Substitutions in a minibinder against phosphatidylethanolamine-binding protein

The target was phosphatidylethanolamine-binding protein from Bdellovibrionota.

Target sequence: MRLWTDAISDSGYFDPRYTCDIDNSSPELRWGEPPPETAGFALIADDPDALGGTLTHWVIYNIPKAVSHLPAGIPPQDSLPIGIKQGINSFGKLGYAGPCPPRKDSPHRYQFRLFALSLLPVLPSRLTAEQLVSVLKEYVILETTITGLYQRQVERAG

Starting binder: MTLEEKEDAENDALADEVANYIVDFIRDGSEKAKKDIKLMKKFVELNKEVLKRAMKKAKEKLRQ

The predicted pose of the binder on its target:
């Protein structure tokens, strides 16, 4: 199973358009070649480099097998068409929050983690990443991950 | 059930659901229905078989 996006350049850097510095909107993600027994997908975006531990930036789940991408600019709604649902990120909000590391930090790694699932259990919207993983871990066939680096510009005083 | 038959059944079930969004938009026309159909089409745009079946199913539903 392969996962890709134009939001991450060949040099491995995240496009600022999808960060807090510009539009703060979700990028397009595409995937292919899931395991044959796949019933559907879930995706979590996170930042493992955050102070105090991993921050979740996006929780989206209940994605049917017949869907092979997430379009750019998914709105911050708990219920999306065709049964797709979003959860609560580490900032207490629905949907995608773009990279926004402290300006003094070295680049952070922002991961998109796509899970191929053998079963789509009936789940409510608004789950946290921890709650979602707790339920889905016994159904995960395969996880694939892509990583983009992002570092904010340091503004000069005065 | 073969892998092919399972995949066809899944495509057909999704196409039926997509058709309902199309019908709701045509019959209701609300801003919510307009947003829903636009986003739904984006989710399925890479699956031409689902889209093709959904359009046929929507035409059939609108005759009822």
């Amino acid at each position: 199973m392969r996962l890709w996006t134009d939001a991450i350049s060949d040099s491995g850097y995240f496009d600022p358009r999808y960060t807090c510095d510009i539009d703060n909107s979700s990028p397009e993600l595409r995937w292919g070649e899931p395991p044959p027994e796949t019933a559907g997908f879930a995706l979590i975006a996170d930042d493992p480099d955050a102070l105090g531990g991993t921050l979740t930036h996006w929780v989206i789940y209940n994605i049917p097998k017949a869907v092979s991408h997430l379009p750019a600019g998914i709105p911050p709604q708990d219920s999306l068409p065709i049964g797709i649902k979003q959860g609560i990120n580490s900032f207490g909000k629905l949907g995608y929050a773009g990279p926004c590391p402290p300006r003094k930090d070295s680049p952070h790694r922002y991961q998109f983690r796509l899970f191929a699932l053998s079963l789509l259990p009936v789940l409510p919207s608004r789950l946290t990443a921890e709650q979602l993983v707790s339920v889905l871990k016994e159904y995960v066939i395969l996880e694939t991950t892509i990583t983009g680096l992002y570092q904010r510009q340091v503004e000069r005083a005065g | 059930m073969t892998l092919e038959e399972k995949e066809d059944a899944e495509n057909d079930a999704l196409a039926d659901e997509v058709a309902n969004y199309i019908v709701d938009f045509i019959r209701d026309g609300s801003e919510k229905a307009k947003k829903d159909i636009k986003l739904m089409k984006k989710f399925v745009e890479l699956n031409k078989e689902v889209l093709k079946r959904a359009m046929k199913k929507a035409k059939e539903k609108l005759r009822q």

All structures and binding outcomes here were predicted by computation, and none was measured in an assay.

Step 1. Binder Asn11 was changed to Ile, Leu14 to Tyr and Val44 to Ser. Leu14 had rested against target Pro64, Ala66 and Ile82, while the other two only grazed the surface. For this binder, the substitutions were predicted to hinder binding severely, and the starting design was retained. No reliable bound arrangement emerged, possibly because the new hydroxyl groups suited this nonpolar patch poorly.

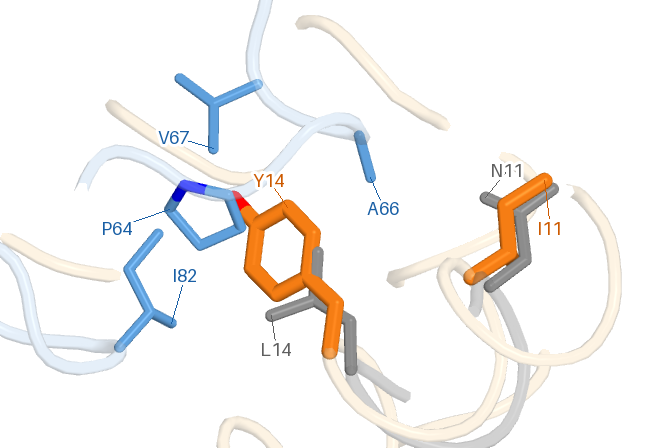
Binder Leu14 to Tyr and Asn11 to Ile, with old side chains in gray, new ones in orange and target Pro64, Ala66, Val67 and Ile82 in blue. The close-ups each come from a single predicted structure, whose polar contacts are dashed; the text counts only contacts that most of the models share.

Step 2. Binder Leu14 went to Phe, Lys42 to Arg and Leu46 to Pro. Leu14 had touched target Pro64, Ala66 and Ile82, Lys42 had met His69 and Pro71, and Leu46 had leaned on His69. Judged against the start, the variant's predicted hold was firmer, and it became the best design so far. All three positions kept their partners, and Arg42 added a hydrogen bond to the backbone of target Ala72. Binder Glu10 gained a salt bridge to target Lys65, binder Lys35 hydrogen-bonded to target Gln77, and binder Glu45 left target His69 and the like-charged Glu28. Improved polar interactions may have contributed.

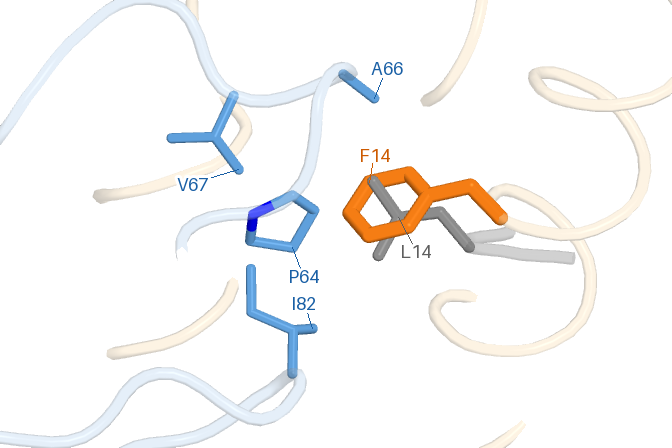
Binder Leu14 to Phe beside target Pro64, Ala66, Val67 and Ile82.

Step 3. Binder Asn11 went to Arg, Phe14 to Arg and Phe43 to Pro. Asn11 had no lasting contact, Phe14 covered the target's Pro64 patch, and Phe43 sat among target Leu70, Pro71, Ile74, Leu80, Ile82 and Ile84. With these substitutions, expected affinity fell sharply. The binder could not be placed with confidence, probably because proline removed the central ring and strained helix 2 while Arg14 brought charge to a hydrophobic surface.

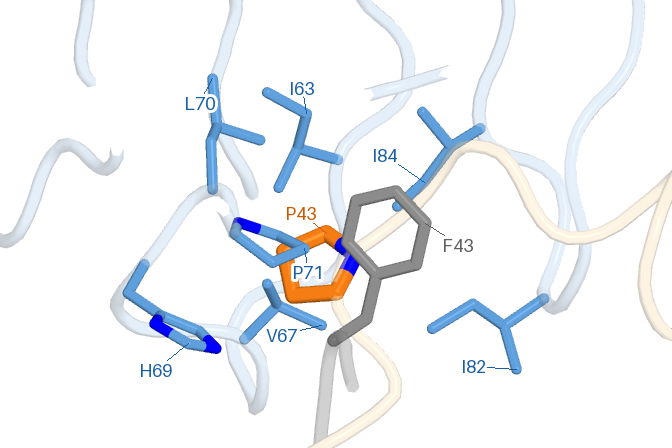
Binder Phe43 to Pro, overlaid on the earlier pose, near target Leu70, Pro71, Ile82 and Ile84.

Step 4. Binder Leu39, which lay against target Pro75 and Pro81, went to Ile, and binder Pro46, against target His69, went to Tyr. The mutant's modelled binding was greatly diminished, with no dependable complex. Branching near the backbone at 39, or a bulky ring in the loop at 46, may have spoiled the fit.

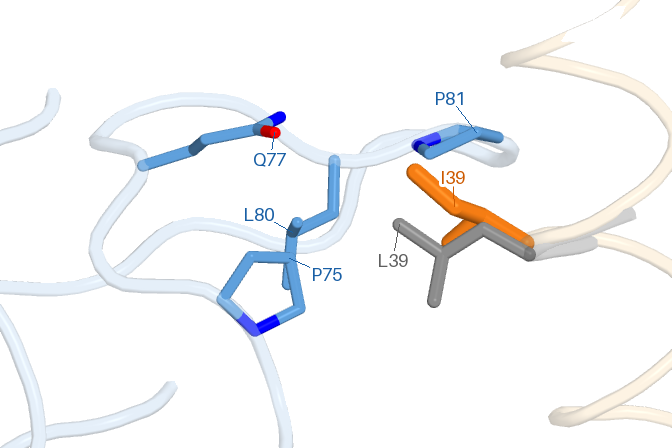
Binder Leu39 to Ile near target Pro75, Gln77, Leu80 and Pro81.

Step 5. Binder Tyr21 went to Leu, Asp36 to Ser and Phe43 to Gln. Tyr21 had covered target Pro81 and Ile82 and hydrogen-bonded to the latter's backbone. Asp36 had skimmed target Pro81, and Phe43 had occupied the hydrophobic cluster. Together the substitutions strongly hindered predicted binding and left the binder's position unresolved. Losing two aromatic rings and putting an amide among nonpolar side chains offered a likely explanation.

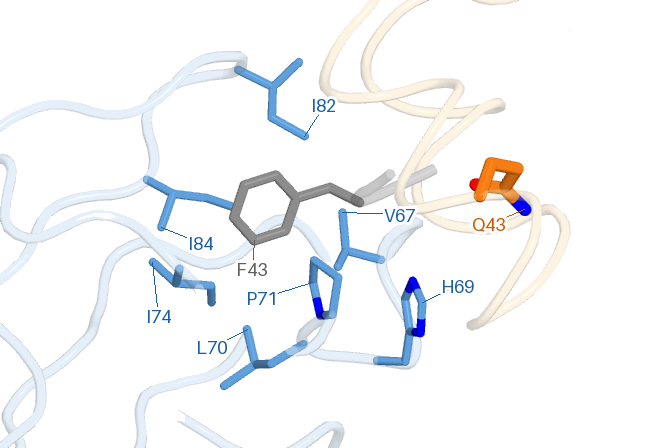
Binder Phe43 to Gln, overlaid on the earlier pose, among target Leu70, Ile74, Ile82 and Ile84.

Step 6. Binder Phe14 went to His, Asp36 to Asn and Arg42 to Lys. On the target, Phe14 had covered the Pro64 patch, Asp36 had brushed Pro81, and Arg42 had engaged His69, Pro71 and Ala72. Against the best design so far, the computed hold was much looser, and no trustworthy interface formed. Lys42 had been workable at the start, so suspicion fell more on the smaller, more polar His14.

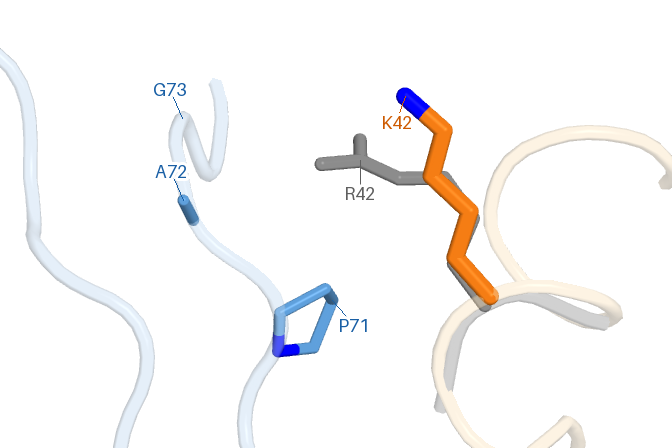
Binder Arg42 to Lys beside target Pro71, Ala72 and Gly73.

Step 7. Binder Val44, just reaching target Ile82, went to Leu, and binder Asn47, hydrogen-bonded to the backbone of target Ala66, went to Val. With this pair, predicted affinity held about steady, and the variant was not kept. Both new side chains made only glancing contact. Binder Phe25 and Asp36 settled onto target Pro81, and the hydrogen bond from binder Tyr21 shifted to target Gly83. These gains perhaps offset the loss of the Asn47 bond and some helix 1 packing.

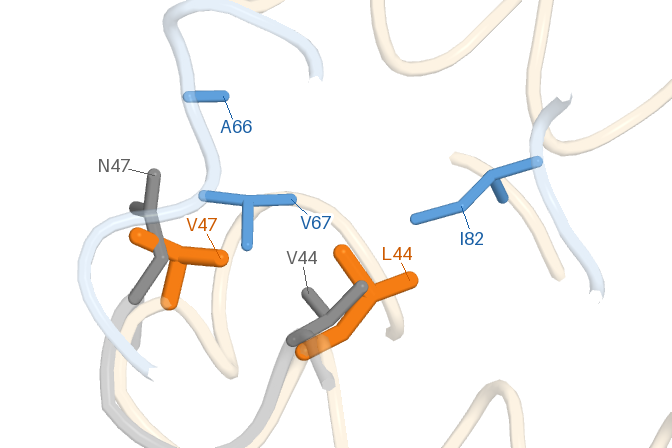
Binder Val44 to Leu and Asn47 to Val near target Ala66, Val67 and Ile82.

Step 8. Binder Leu3 went to Phe, Glu17 to Lys and Met40 to Ile. They had touched target Pro36 (faintly), Ile82 and Pro81, respectively. In this mutant, predicted binding was diminished. Phe3 and Lys17 made no sustained contact, whereas Ile40 reached both target Pro81 and Ile82. These mixed changes did not identify a cause.

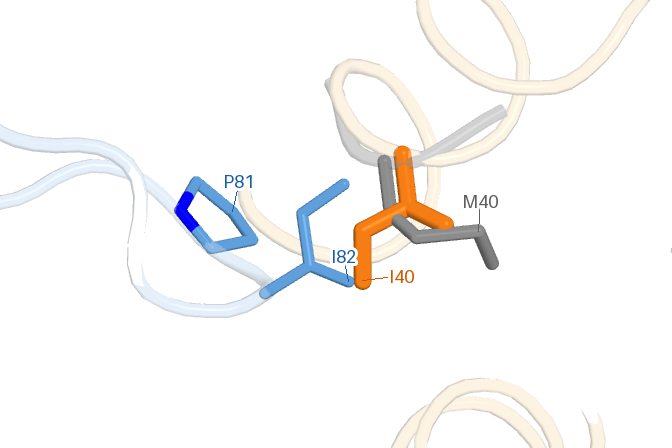
Binder Met40 to Ile beside target Pro81 and Ile82.

Step 9. Binder Ile37, which had no regular target partner, went to Tyr, and Met40, resting on target Pro81, went to Val. For this binder, the pair helped predicted binding, and both were carried forward. Tyr37 stayed off the target, Val40 met target Pro81 and Ile82, and binder Asp36 closed onto Pro81, although binder Lys35 lost its hydrogen bond. A compact residue at 40 may have let helix 2 sit closer, but Ile40 had reached the same partners, and an indirect effect of Tyr37 remained possible.

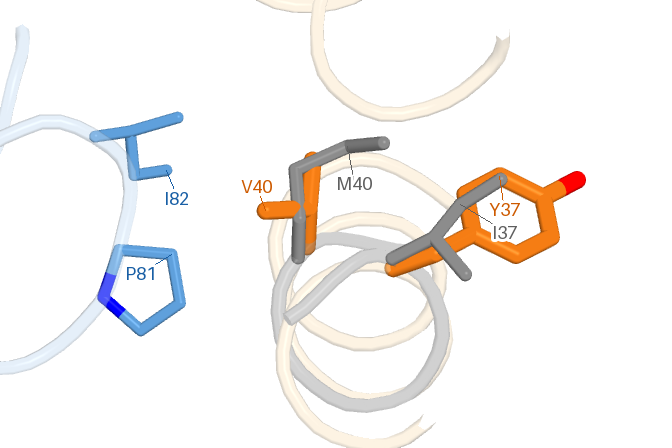
Binder Met40 to Val and Ile37 to Tyr, shown with target Pro81 and Ile82.

Step 10. Binder Glu17 went to Ala, Tyr21 to Asn and Leu39 to Val. On the target, Glu17 had grazed Ile82, Tyr21 had held Pro81 and Ile82, and Leu39 had spanned Pro75 and Pro81. Compared with the best design so far, the modelled hold was far looser. No credible placement remained, plausibly because the shorter side chains could not enclose target Pro81.

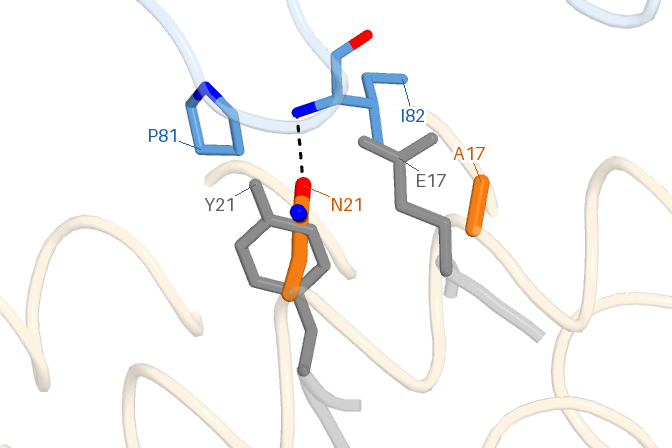
Binder Tyr21 to Asn and Glu17 to Ala near target Pro81 and Ile82.

Step 11. Binder Glu7 went to Gln, Glu17 to Asp and Tyr21 to His. The glutamates had lightly touched target Lys65 and Ile82, respectively, and Tyr21 had engaged target Pro81 and Ile82. When the binder carried these substitutions, its expected affinity fell. Gln7 hydrogen-bonded to the backbone of target Pro36 and Asp17 pressed on target Ile82, but His21 retained only Pro81. Histidine was probably too short to reproduce tyrosine's hydrogen bond.

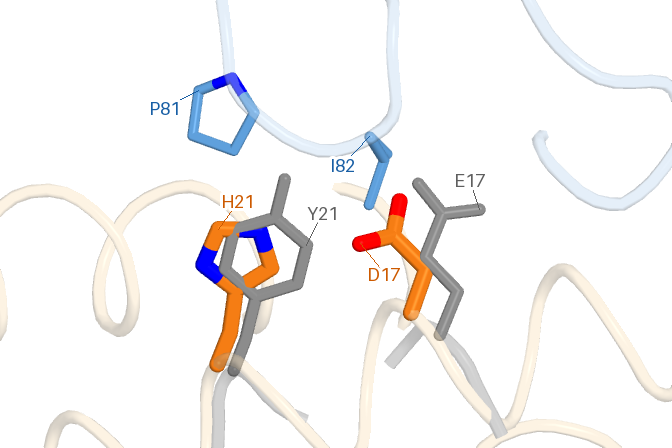
Binder Tyr21 to His and Glu17 to Asp near target Pro81 and Ile82.

Step 12. Binder Glu17 went to Lys, Val44 to Leu and Lys56 to Glu. The first two had skimmed target Ile82, while Lys56 on helix 3 had no stable contact. The mutant's computed binding was enhanced, making it the best design so far. Leu44 rested on target Ala66 and binder Phe43 added target Val67, while contacts at 17 and 56 were unchanged. Fuller packing may have helped, though Leu44 had brought no net gain alongside Val47 in step 7, and the charge reversals could also have mattered.

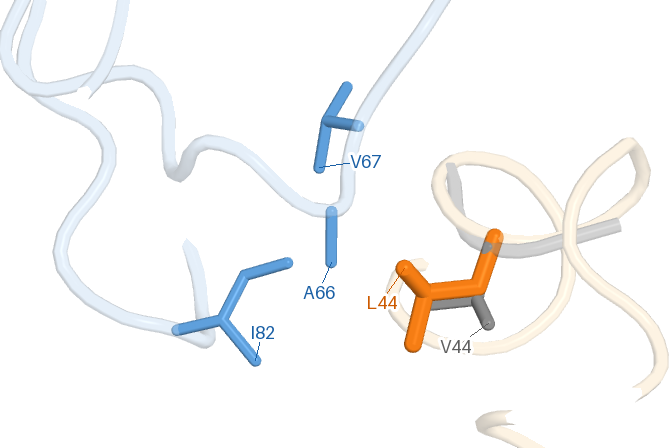
Binder Val44 to Leu beside target Ala66, Val67 and Ile82.

Step 13. Binder Asp36 went to Met, Arg42 to Tyr and Asn47 to Leu. Asp36 had lain against target Pro81, while Arg42 and Asn47 had hydrogen-bonded to the target backbone at Ala72 and Ala66. The set was predicted to hinder binding heavily, and no convincing complex appeared. Trading polar side chains for largely hydrophobic ones may have left those backbone groups unpaired.

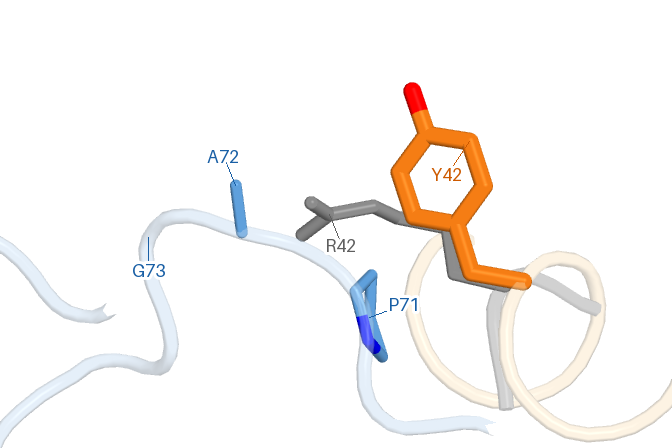
Binder Arg42 to Tyr beside target Pro71, Ala72 and Gly73.

Step 14. Binder Leu39 went to Met, Leu44 to Ser and Asn47 to Glu. Leu39 had touched target Pro75 and Pro81, and the others had met target Ala66. Judged against the best design so far, the predicted hold was much looser, with no well-defined pose. Serine probably gave up nonpolar packing, and glutamate could not donate a hydrogen bond as asparagine could.

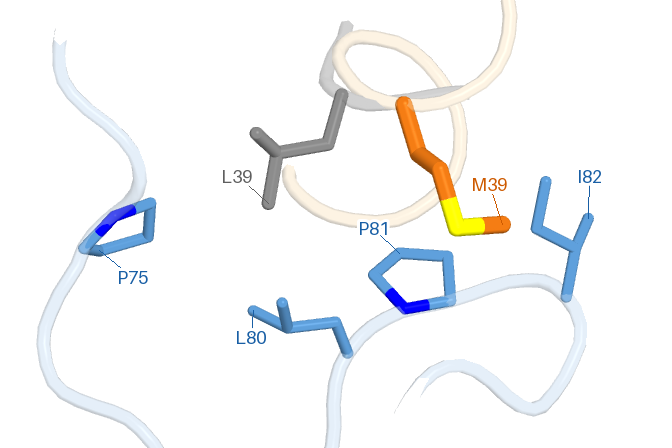
Binder Leu39 to Met, overlaid on the earlier pose, near target Pro75, Leu80, Pro81 and Ile82.

Step 15. Binder Leu39 went to Trp, Phe43 to Leu and Asn47 to Tyr. They had contacted the target's Pro75 and Pro81, its hydrophobic cluster and its Ala66 backbone, respectively. With all three in place, expected affinity dropped steeply, and the binding geometry was uncertain. Tryptophan and tyrosine may have crowded the edges while leucine underfilled the centre.

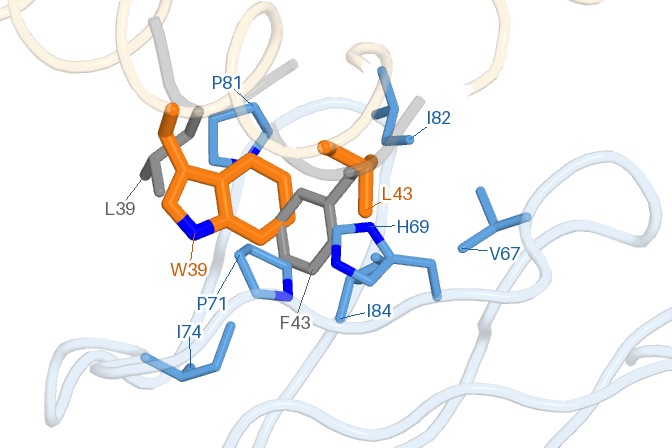
Binder Phe43 to Leu and Leu39 to Trp near target Pro71, Ile74, Pro81 and Ile82.

Step 16. Binder Phe14 went to Leu, Leu44 to Gly and Glu45 to Gln. Phe14 had covered target Pro64, Ala66 and Ile82, Leu44 had shared Ala66, and Glu45 had brushed target His69. Modelled binding of the mutant was greatly diminished, and no reliable contacts could be assigned. Leu14 had served at the start, so glycine, which lacks a side chain and destabilizes helices, seemed the likelier cause.

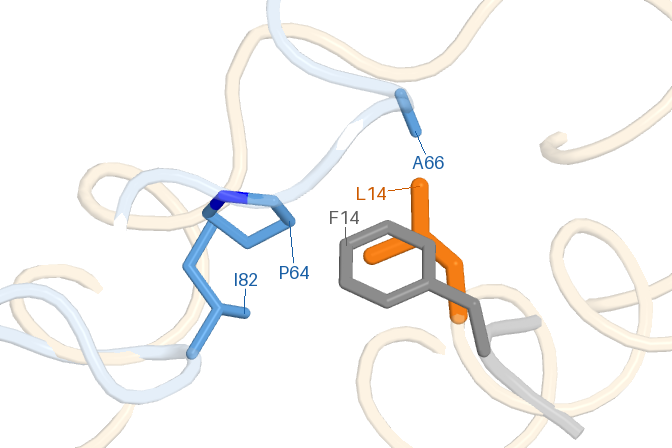
Binder Phe14 to Leu, overlaid on the earlier pose, beside target Pro64, Ala66 and Ile82.

The best design overall came from step 12. It carried Leu14 to Phe, Glu17 to Lys, Ile37 to Tyr, Met40 to Val, Lys42 to Arg, Val44 to Leu, Leu46 to Pro and Lys56 to Glu. Its predicted binding was far better than that of the start, and its interface was modelled with confidence.

Final binder: MTLEEKEDAENDAFADKVANYIVDFIRDGSEKAKKDYKLVKRFLEPNKEVLKRAMEKAKEKLRQ

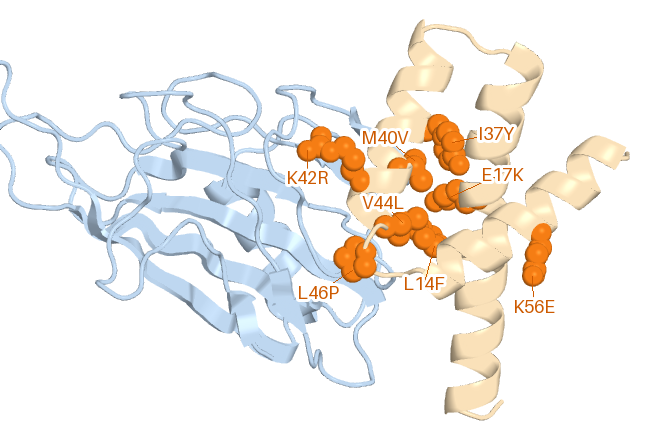
The final complex, with the target in pale blue, the binder in pale orange and side chains that differ from the start as orange spheres.

Because substitutions always came in groups, preferences at single positions remained inferences. The predictions favored a hydrophobic centre, with binder Phe43 among target Val67, Leu70, Pro71, Ile74, Leu80, Ile82 and Ile84. Around it, they favored nonpolar Phe14 and Leu44 over target Ala66, Leu39 and a compact Val40 against target Pro81, and Pro46 beside target His69. Binder Tyr21, Arg42 and Asn47 supplied hydrogen bonds to the target backbone, though the last appeared dispensable in one combination, and binder Glu7 paired with target Lys65. The predictions disfavored variants that replaced Phe43 or Leu39, shortened Tyr21, put polar or charged groups at binder position 14, or reduced position 44 to serine or glycine.